A protein surface that mixes exposed hydrocarbon with charged and polar groups poses a double problem: a binder must cover the nonpolar parts without stranding polar atoms away from water. The site considered here, on a glutamine amidotransferase from Gammaproteobacteria, is such a surface, largely helical with adjoining strand and loop residues. The binder is a nanobody, and each variant is compared with the reference, the best design up to that point. All structures and outcomes are computational predictions, untested by experiment.

Target sequence: MRHLPSGAPLDGLIIGGGDDIGTEHYESDVRAKVKSDPARDQLEIAWIEHALRQKLPLLGICRGAQLINVVSGGTLHIDIRKMRRRTYNRPGLLPTKQVFLVDGSTLAGICKRKKLRVNSLHHQAIARLGDGLRLVGRDLDDFTQAVESDSGRNIIGVQWHPEYLFYLPAQFALFRWLVGVSR

Starting nanobody: QVQLVETGGGLVQAGGSLRLSCAASGSIPDILEMGWFRQAPGKEREFVATITASGKFKYYADSVKGRFTISRDNGKNMVYLQMHSLKPEDTAIYYCAALVVISVSRGSAKWYWGQGTQVTVSS

Co-folded model of the target and the binder:
């Protein structure tokens, strides 16, 4: 996924769910990962490790949130489709799923909401949280939908795709937040 | 920016073992991952193994899985390739490599290479 253009260099990272990384990735390293998911995973993991070590802002989107969790030592549910009881596993770009945000979280403050409607395109989910992360959003089946730093670092991961919901102020606010903390 | 020096190459019989070492100096905090590539005579340089800066995540070419192990000692800025069950087709110049950040904002990085060390596996 392409980062929203700002016209200025940013010292923050977006790790997307699709084929895009947040800051302009037409470089040779991106092209070199043509082969398989393990090679792409390795490169994105290396960038996340760099961001964590250098204390750079991070926004993880969908698969990107899962990778931030894994790099931090957490785990994933491999397939949640048989675990859902109150929500559907049907993928869609429309904001038909509910996510409940934790009061007092950075994410809730950014979105100015206690509840969001989001899209859903996933069947894997964060299971055990990695070190330094806290759960800040859940769906009706109590699957983790959002995480953030538990220590005030500029790290947010969301399981949905806010880039397709840019016309909704709460979703666009995530990207405004990232730009603001990356300056 | 980054200097890489390989040691440990040599001649070994098929079925034998070798351990390659790579010392890194320079812009260490900018290294995303380090690894090993190899080039046999008349062939293109090919991927062997990489390890992330923390040492926690490793990736191997299919041709060496189960036989080679990559590791690192971050206190000494060293990366190792332990090679077991060597075959004549493993004969090549082995290059230590480091993927180093060029620009965070542009998401770009570049591979830097050592001079290489010869590994020869006789049958």
């Amino acid at each position: 996924m392409r980062h929203l253009p700002s016209g200025a260099p940013l010292d923050g990272l977006i790790i997307g769910g699709g084929d895009d990384i947040g800051t302009e990735h037409y470089e040779s390293d991106v092209r070199a990962k043509v082969k398989s998911d393990p090679a792409r995973d390795q490169l994105e993991i290396a960038w996340i490790e760099h961001a964590l070590r250098q204390k750079l802002p991070l926004l993880g989107i969908c698969r990107g949130a899962q990778l931030i969790n894994v790099v931090s030592g957490g785990t994933l549910h491999i397939d949640i489709r048989k675990m859902r009881r109150r929500t559907y596993n049907r993928p869609g770009l429309l904001p038909t799923k509910q996510v409940f945000l934790v009061d007092g979280s950075t994410l809730a403050g950014i979105c100015k909401r206690k509840k969001l409607r989001v899209n859903s395109l996933h069947h894997q989910a964060i299971a055990r949280l990695g070190d330094g992360l806290r759960l800040v959003g859940r769906d009706l089946d109590d699957f983790t939908q959002a995480v953030e730093s538990d220590s005030g670092r500029n790290i947010i991961g969301v399981q949905w795709h806010p880039e397709y919901l840019f016309y909704l102020p709460a979703q666009f606010a995530l990207f405004r937040w990232l730009v603001g903390v990356s300056r | 920016q980054v200097q890489l020096v390989e040691t440990g190459g040599g001649l070994v019989q098929a079925g034998g073992s070798l351990r390659l070492s790579c010392a890194a100096s320079g812009s260490i905090p900018d290294i995303l991952e380090m690894g090993w590539f190899r080039q046999a005579p008349g062939k293109e340089r090919e991927f062997v193994a990489t390890i992330t800066a923390s040492g926690k995540f490793k990736y191997y070419a299919d041709s060496v899985k189960g036989r080679f192990t990559i590791s690192r000692d971050n206190g000494k800025n060293m990366v190792y390739l332990q090679m077991h069950s060597l075959k004549p087709e493993d004969t090549a110049i082995y290059y230590c490599a480091a993927l180093v950040v060029i620009s965070v904002s542009r998401g770009s990085a570049k591979w830097y290479w050592g001079q290489g060390t010869q590994v020869t596996v006789s049958s």

Residues are numbered sequentially along each chain, without an antibody numbering scheme.

## Variant 1: V101A

Val101, in the binder's CDR3 loop, rests against target Trp47 and His50. Shortening it to alanine is predicted to strengthen binding, and the swap is kept. Ala101 still reaches both rings, while binder Phe57 trades contact with target Val70 for Glu49. The smaller side chain may let the nanobody settle more comfortably against the helix.

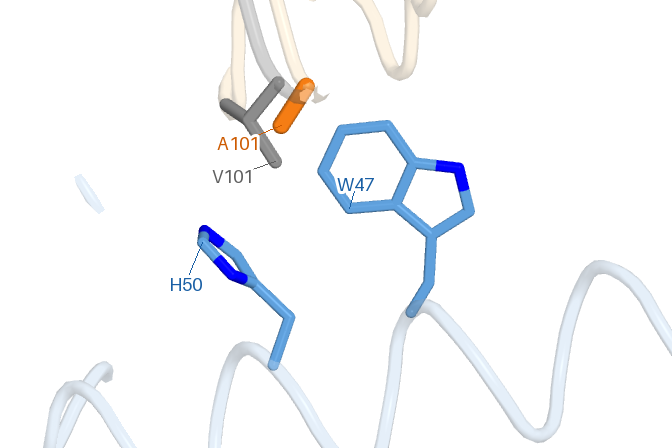
V101A is shown with the old side chain in gray, the new one in orange, and target Trp47 and His50 in blue. Here and below, any dashes link polar atoms that lie close in one sampled model; the discussion ignores those that don't recur across predictions.

## Variant 2: M34D

Aspartate replaces binder Met34, a CDR1 residue with no persistent target contact. Predicted binding is weaker. Asp34 finds no steady partner either, and hydrogen bonds to target Gln42, Gln54 and Val71 disappear elsewhere. This position usually faces the nanobody core, where a charge could disturb the support for the loops.

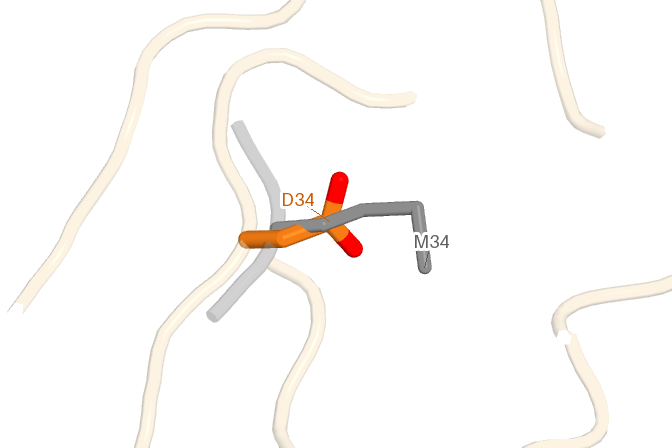
M34D is shown with no target residue near enough to draw.

## Variant 3: K56N

Lys56 in CDR2, which hydrogen-bonds to the backbone of target Val71, becomes asparagine. The swap is predicted to weaken binding. Asn56 only grazes target Glu49 and is probably too short to reach the former partner.

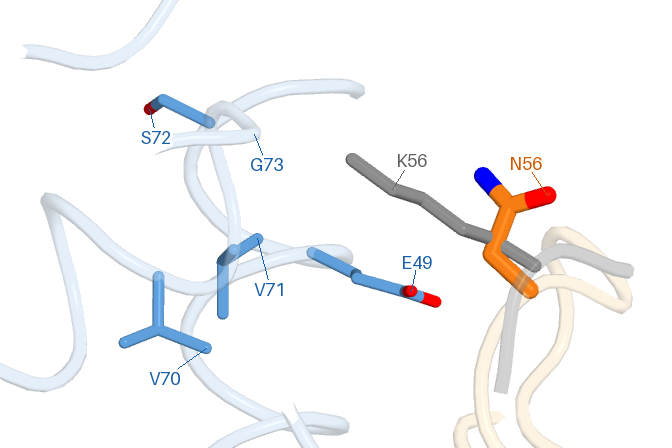
K56N appears beside target Glu49 and Val70 through Gly73.

## Variant 4: F57I

Phe57 in CDR2 lies against target Ile45, Glu49 and Val71. With isoleucine in its place, predicted binding is greatly reduced. No reliable arrangement of the complex emerges, so new contacts cannot be assigned. A branched chain may be a poor substitute for the broad face of a ring.

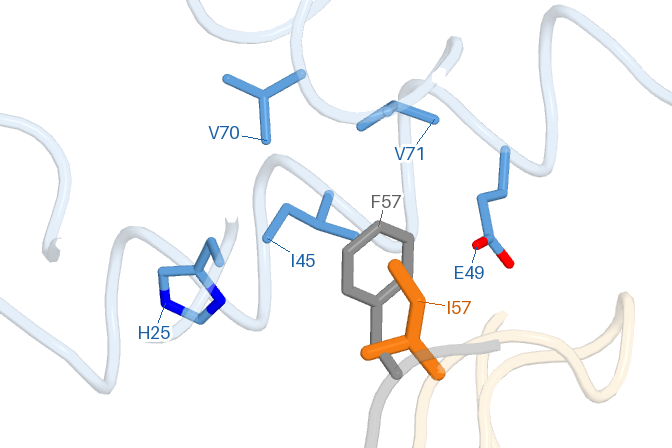
F57I is drawn with target residues including Ile45, Glu49 and Val71.

## Variant 5: L32F

This swap puts phenylalanine at CDR1 Leu32, which nestles against target Ala46, Trp47 and His50. Predicted binding is much weaker, and the nanobody cannot be placed with confidence. Both side chains are hydrophobic, so size or shape is the likelier cause.

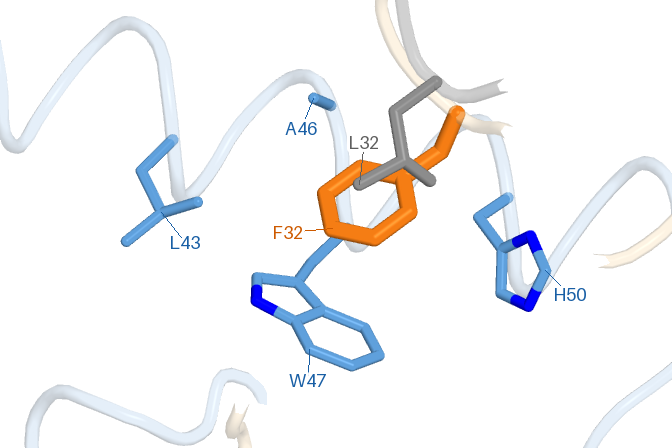
Target Leu43, Ala46, Trp47 and His50 accompany L32F.

## Variant 6: D30S

Asp30 in CDR1, only brushing target His50, is exchanged for serine. The change is predicted to weaken binding sharply. The nanobody adopts a different pose, in which Ser30 has no lasting target contact. The marginal original contact does not explain so large an effect.

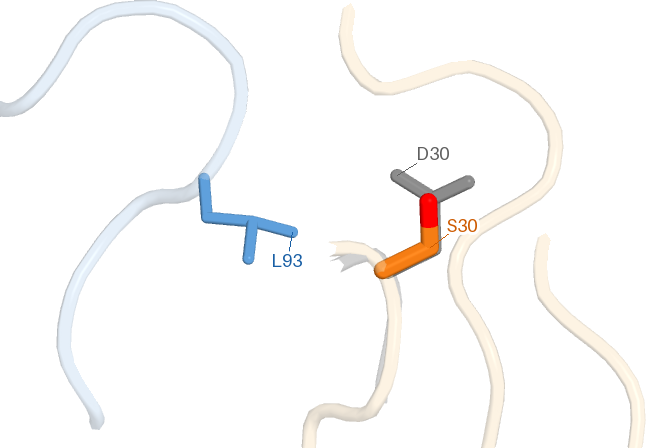
D30S is shown near target Leu93, with the old binder laid onto the new pose.

## Variant 7: G107M

Methionine replaces Gly107 in CDR3, which scarcely reaches target Trp47. Predicted binding is improved, and this variant becomes the reference. Met107 lies against Trp47 and the target strand residues Leu13 and Ile15, although binder Thr52 loses contact with target Ala46. The flexible, nonpolar side chain probably covers hydrophobic surface that glycine leaves open.

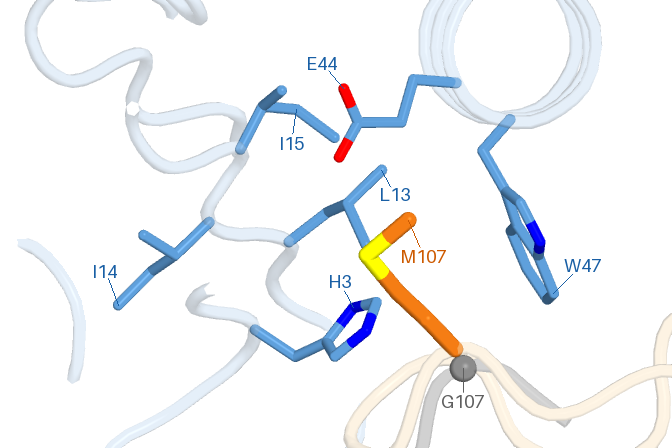
G107M is drawn with target residues including Leu13, Ile15 and Trp47.

## Variant 8: P29D

Pro29 in CDR1, joined to target Gln54 by a backbone hydrogen bond, becomes aspartate. Predicted binding is essentially unchanged, so the reference keeps proline. Asp29 makes the same bond, which plausibly depends little on the side chain.

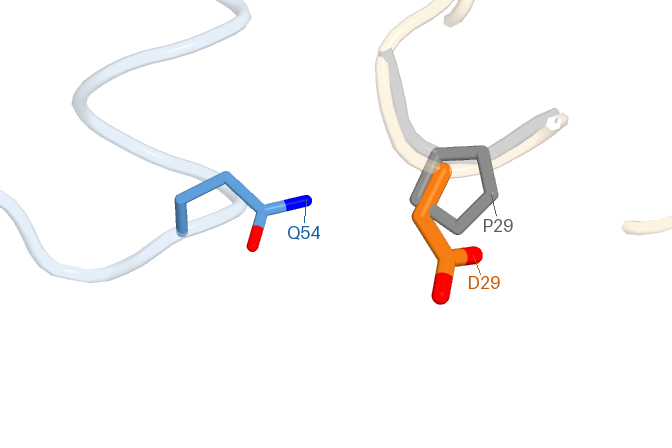
P29D appears next to target Gln54.

## Variant 9: F57Y

Tyrosine adds a hydroxyl to binder Phe57, the ring that meets target Ile45, Glu49 and Val71. Predicted binding stays about the same, and the swap is not adopted. Tyr57 keeps Ile45 and Glu49 but not Val71, and some contacts lapse elsewhere, including the backbone hydrogen bond from binder Ser54 to Glu49. Set beside the isoleucine result, this suggests that the aromatic ring is what matters.

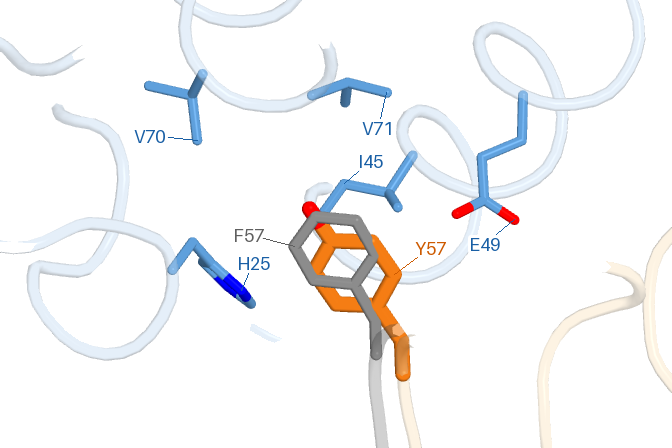
F57Y is shown with target His25, Ile45, Glu49, Val70 and Val71.

## Variant 10: P29N/K56E

Binder Pro29 becomes asparagine and Lys56 becomes glutamate; the originals hydrogen-bond to target Gln54 and Val71, respectively. Together the swaps are predicted to weaken binding greatly, and no trustworthy pose results. Repulsion between the new glutamate and target Glu49 is one possibility, but neither swap is tested alone.

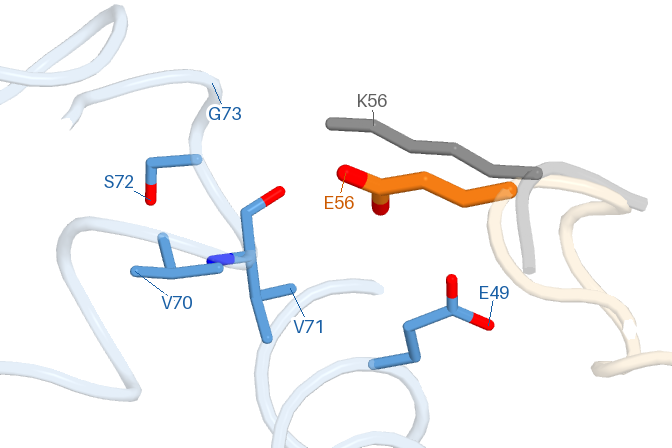
K56E is shown near target Glu49 and Val71, with the variant laid onto the earlier design's pose.

## Variant 11: L32H/V104I

Histidine replaces binder Leu32, which contacts target Ala46, Trp47 and His50, while isoleucine replaces CDR3 Val104, which contacts target Asp11 and Leu56. Predicted binding is far weaker. The placement of the nanobody is too uncertain to read contacts from. A poorly fitting ring at position 32 would agree with L32F, though the added bulk at 104 may also contribute.

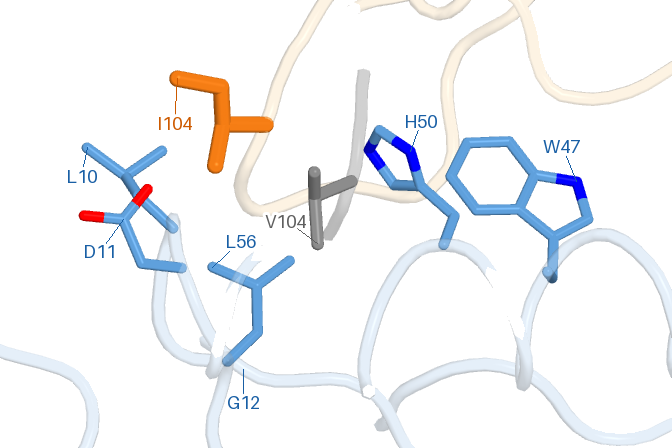
V104I is shown near target Asp11, Trp47 and Leu56, with the variant superimposed on the earlier design's pose.

## Variant 12: F57I

Isoleucine again replaces binder Phe57 against target Ile45, Glu49 and Val71, now in a reference carrying Met107. Predicted binding is strongly reduced. The pose shifts, and Ile57 only skims Ile45 and Glu49. Backbone hydrogen bonds from binder Ile31 and Ser54 are lost, as is the contact of binder Leu32 with target Ala46. The ring thus appears to help seat both CDR1 and CDR2.

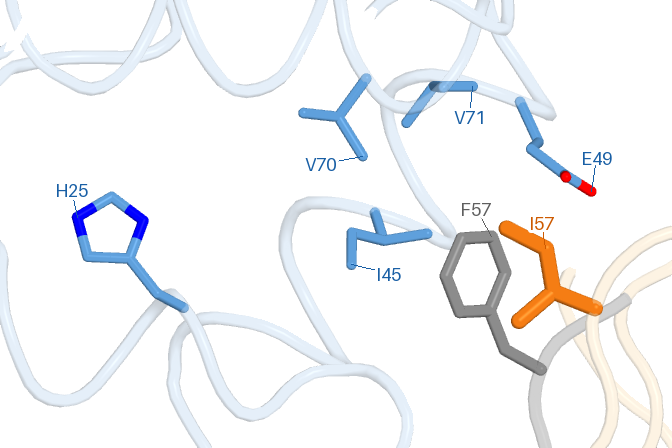
Target His25, Ile45, Glu49, Val70 and Val71 are drawn around F57I.

## Variant 13: E33I/K58P

Glu33 in CDR1, which hydrogen-bonds to target Gln42 and rests against it and Ala46, becomes isoleucine. Lys58 in CDR2, without a steady target partner, becomes proline. Predicted binding is stronger, and both swaps enter the reference.

Ile33 contacts target Gln42, Leu43 and Ala46, whereas Pro58 only brushes Gln42. Binder Thr50 gains a backbone hydrogen bond to Gln42, and binder Thr52 moves its packing from target Glu49 to Gln42 and Ala46. The bond from binder Lys56 to target Val71 is lost, as is the contact of binder Tyr59 with target His25. Isoleucine may suit this nonpolar stretch of helix, and proline may stiffen CDR2, but their contributions cannot be separated.

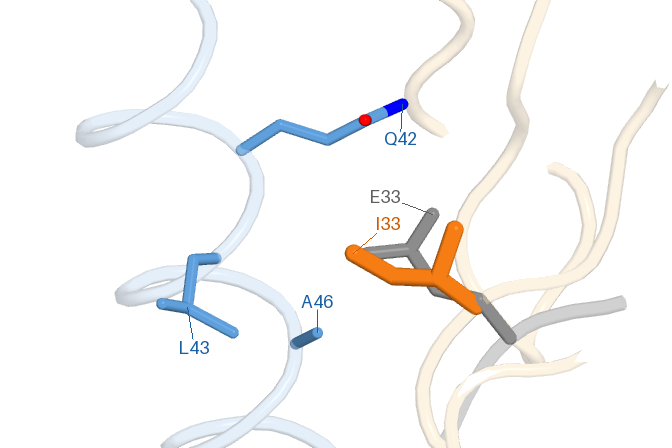
E33I is shown with target Gln42, Leu43 and Ala46.

## Variant 14: T52R/A53R

Arginines replace two CDR2 residues: Thr52, which contacts target Gln42 and Ala46 and hydrogen-bonds to Glu49, and Ala53, which lightly touches target Glu49 and Arg53. The pair is predicted to weaken binding severely. Binder Arg52 forms a salt bridge with Glu49, but binder Arg53 sits against the target's own Arg53, and backbone hydrogen bonds from binder Thr50, Ser54 and Phe57 vanish. Charge repulsion and crowding probably outweigh the salt bridge.

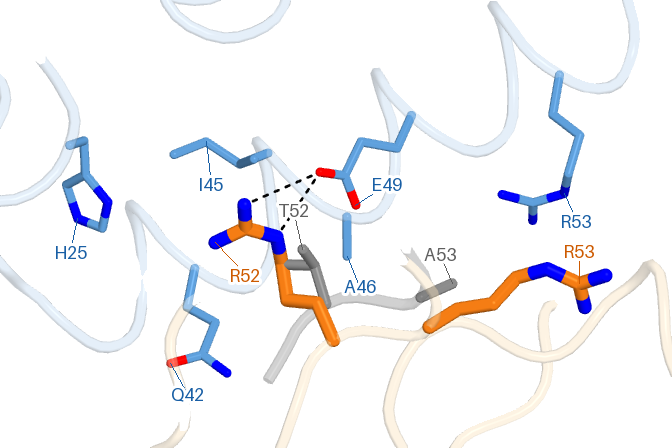
T52R/A53R is drawn with target residues including Gln42, Glu49 and Arg53.

## Variant 15: L32Y

Binder Leu32, against target Ala46, Trp47 and His50, is changed to tyrosine. Predicted binding is much reduced. Tyr32 keeps those partners and binder Ala53 gains a backbone hydrogen bond to target Glu49, but binder Val104 loses target Asp11 and Leu13. The larger residue may hold CDR3 away from the surface, consistent with the poor showing of other rings at this position.

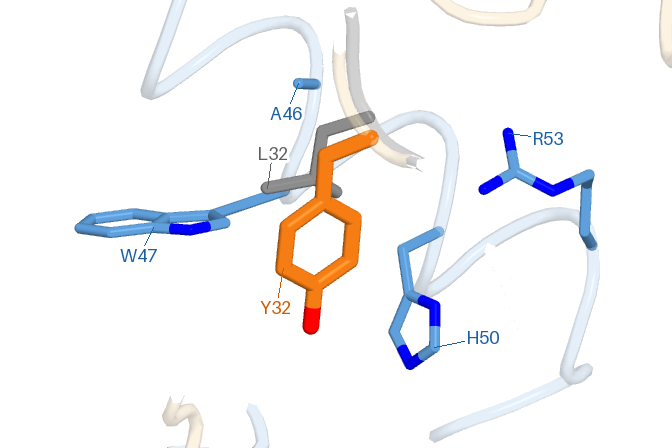
L32Y appears with target Ala46, Trp47, His50 and Arg53.

## Variant 16: F57G

Glycine removes the side chain of binder Phe57, a residue that covers target Ile45, Glu49 and Val71 and now makes a backbone hydrogen bond to Gln42. A large drop in binding is predicted. Gly57 keeps the hydrogen bond but none of the packing, and binder Thr52, Ser54 and Val104 also lose contacts. The backbone alone seems unable to anchor the loop.

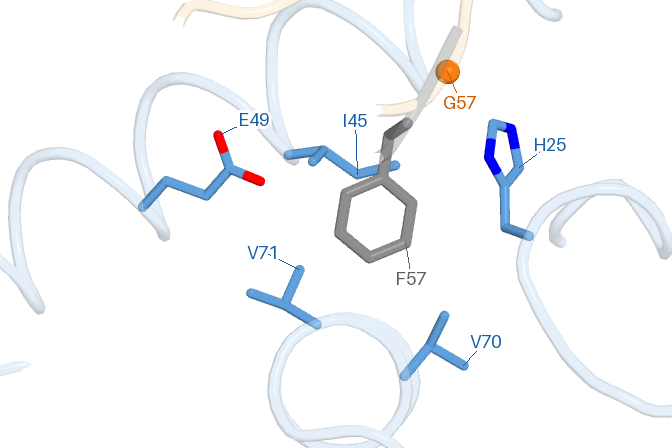
F57G is shown among target residues including Ile45, Glu49 and Val71.

## Variant 17: D30Q

Glutamine replaces binder Asp30, which has only glancing contact with target His50. Predicted binding is about level with the reference, which retains aspartate. Gln30 lightly touches target His50 and Gln54. The negative charge appears dispensable, although the contacts do not show why glutamine is tolerated here when serine, in an earlier reference, is not.

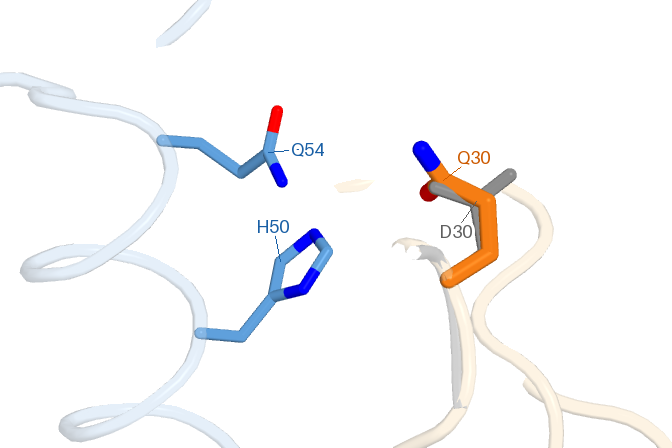
D30Q is shown with target His50 and Gln54, with the old binder laid onto the new pose.

## The resulting design

The best design overall is variant 13, which carries E33I/K58P/V101A/G107M. Its predicted binding is much stronger than that of the starting nanobody, and its interface is modelled with confidence.

Final nanobody: QVQLVETGGGLVQAGGSLRLSCAASGSIPDILIMGWFRQAPGKEREFVATITASGKFPYYADSVKGRFTISRDNGKNMVYLQMHSLKPEDTAIYYCAALVAISVSRMSAKWYWGQGTQVTVSS

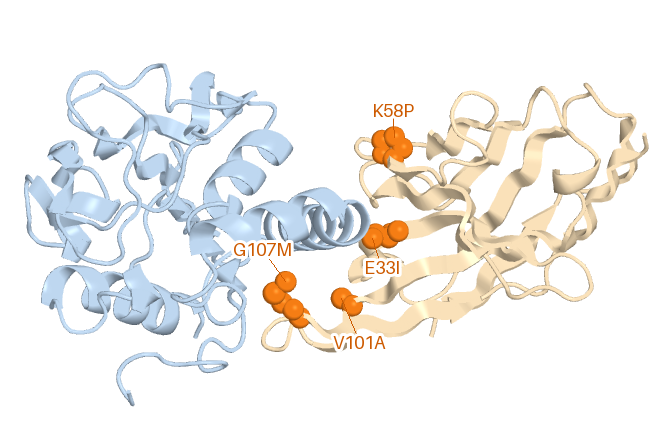
The final complex is shown with the target in pale blue, the binder in pale orange, and side chains that differ from the start as orange spheres.

The predictions favor closely fitted nonpolar side chains along the target helix from Gln42 to His50. On the binder, that means leucine at 32, an aromatic ring at 57 and a small residue at 101, with isoleucine at 33 supported only in combination with Pro58. In CDR3, Val104 and a long hydrophobic side chain at 107 extend the coverage to target Leu13.

Polar contacts come from small side chains and the backbone: binder Thr50 and Phe57 bond to target Gln42, binder Thr52 and Ser54 to target Glu49, and binder Ile31 to target Arg53. The predictions disfavor rings at binder position 32, loss of the ring at 57, aspartate at 34, serine at 30, asparagine at 56, and paired arginines at 52 and 53, which bring bulk and positive charge up against the target's Arg53.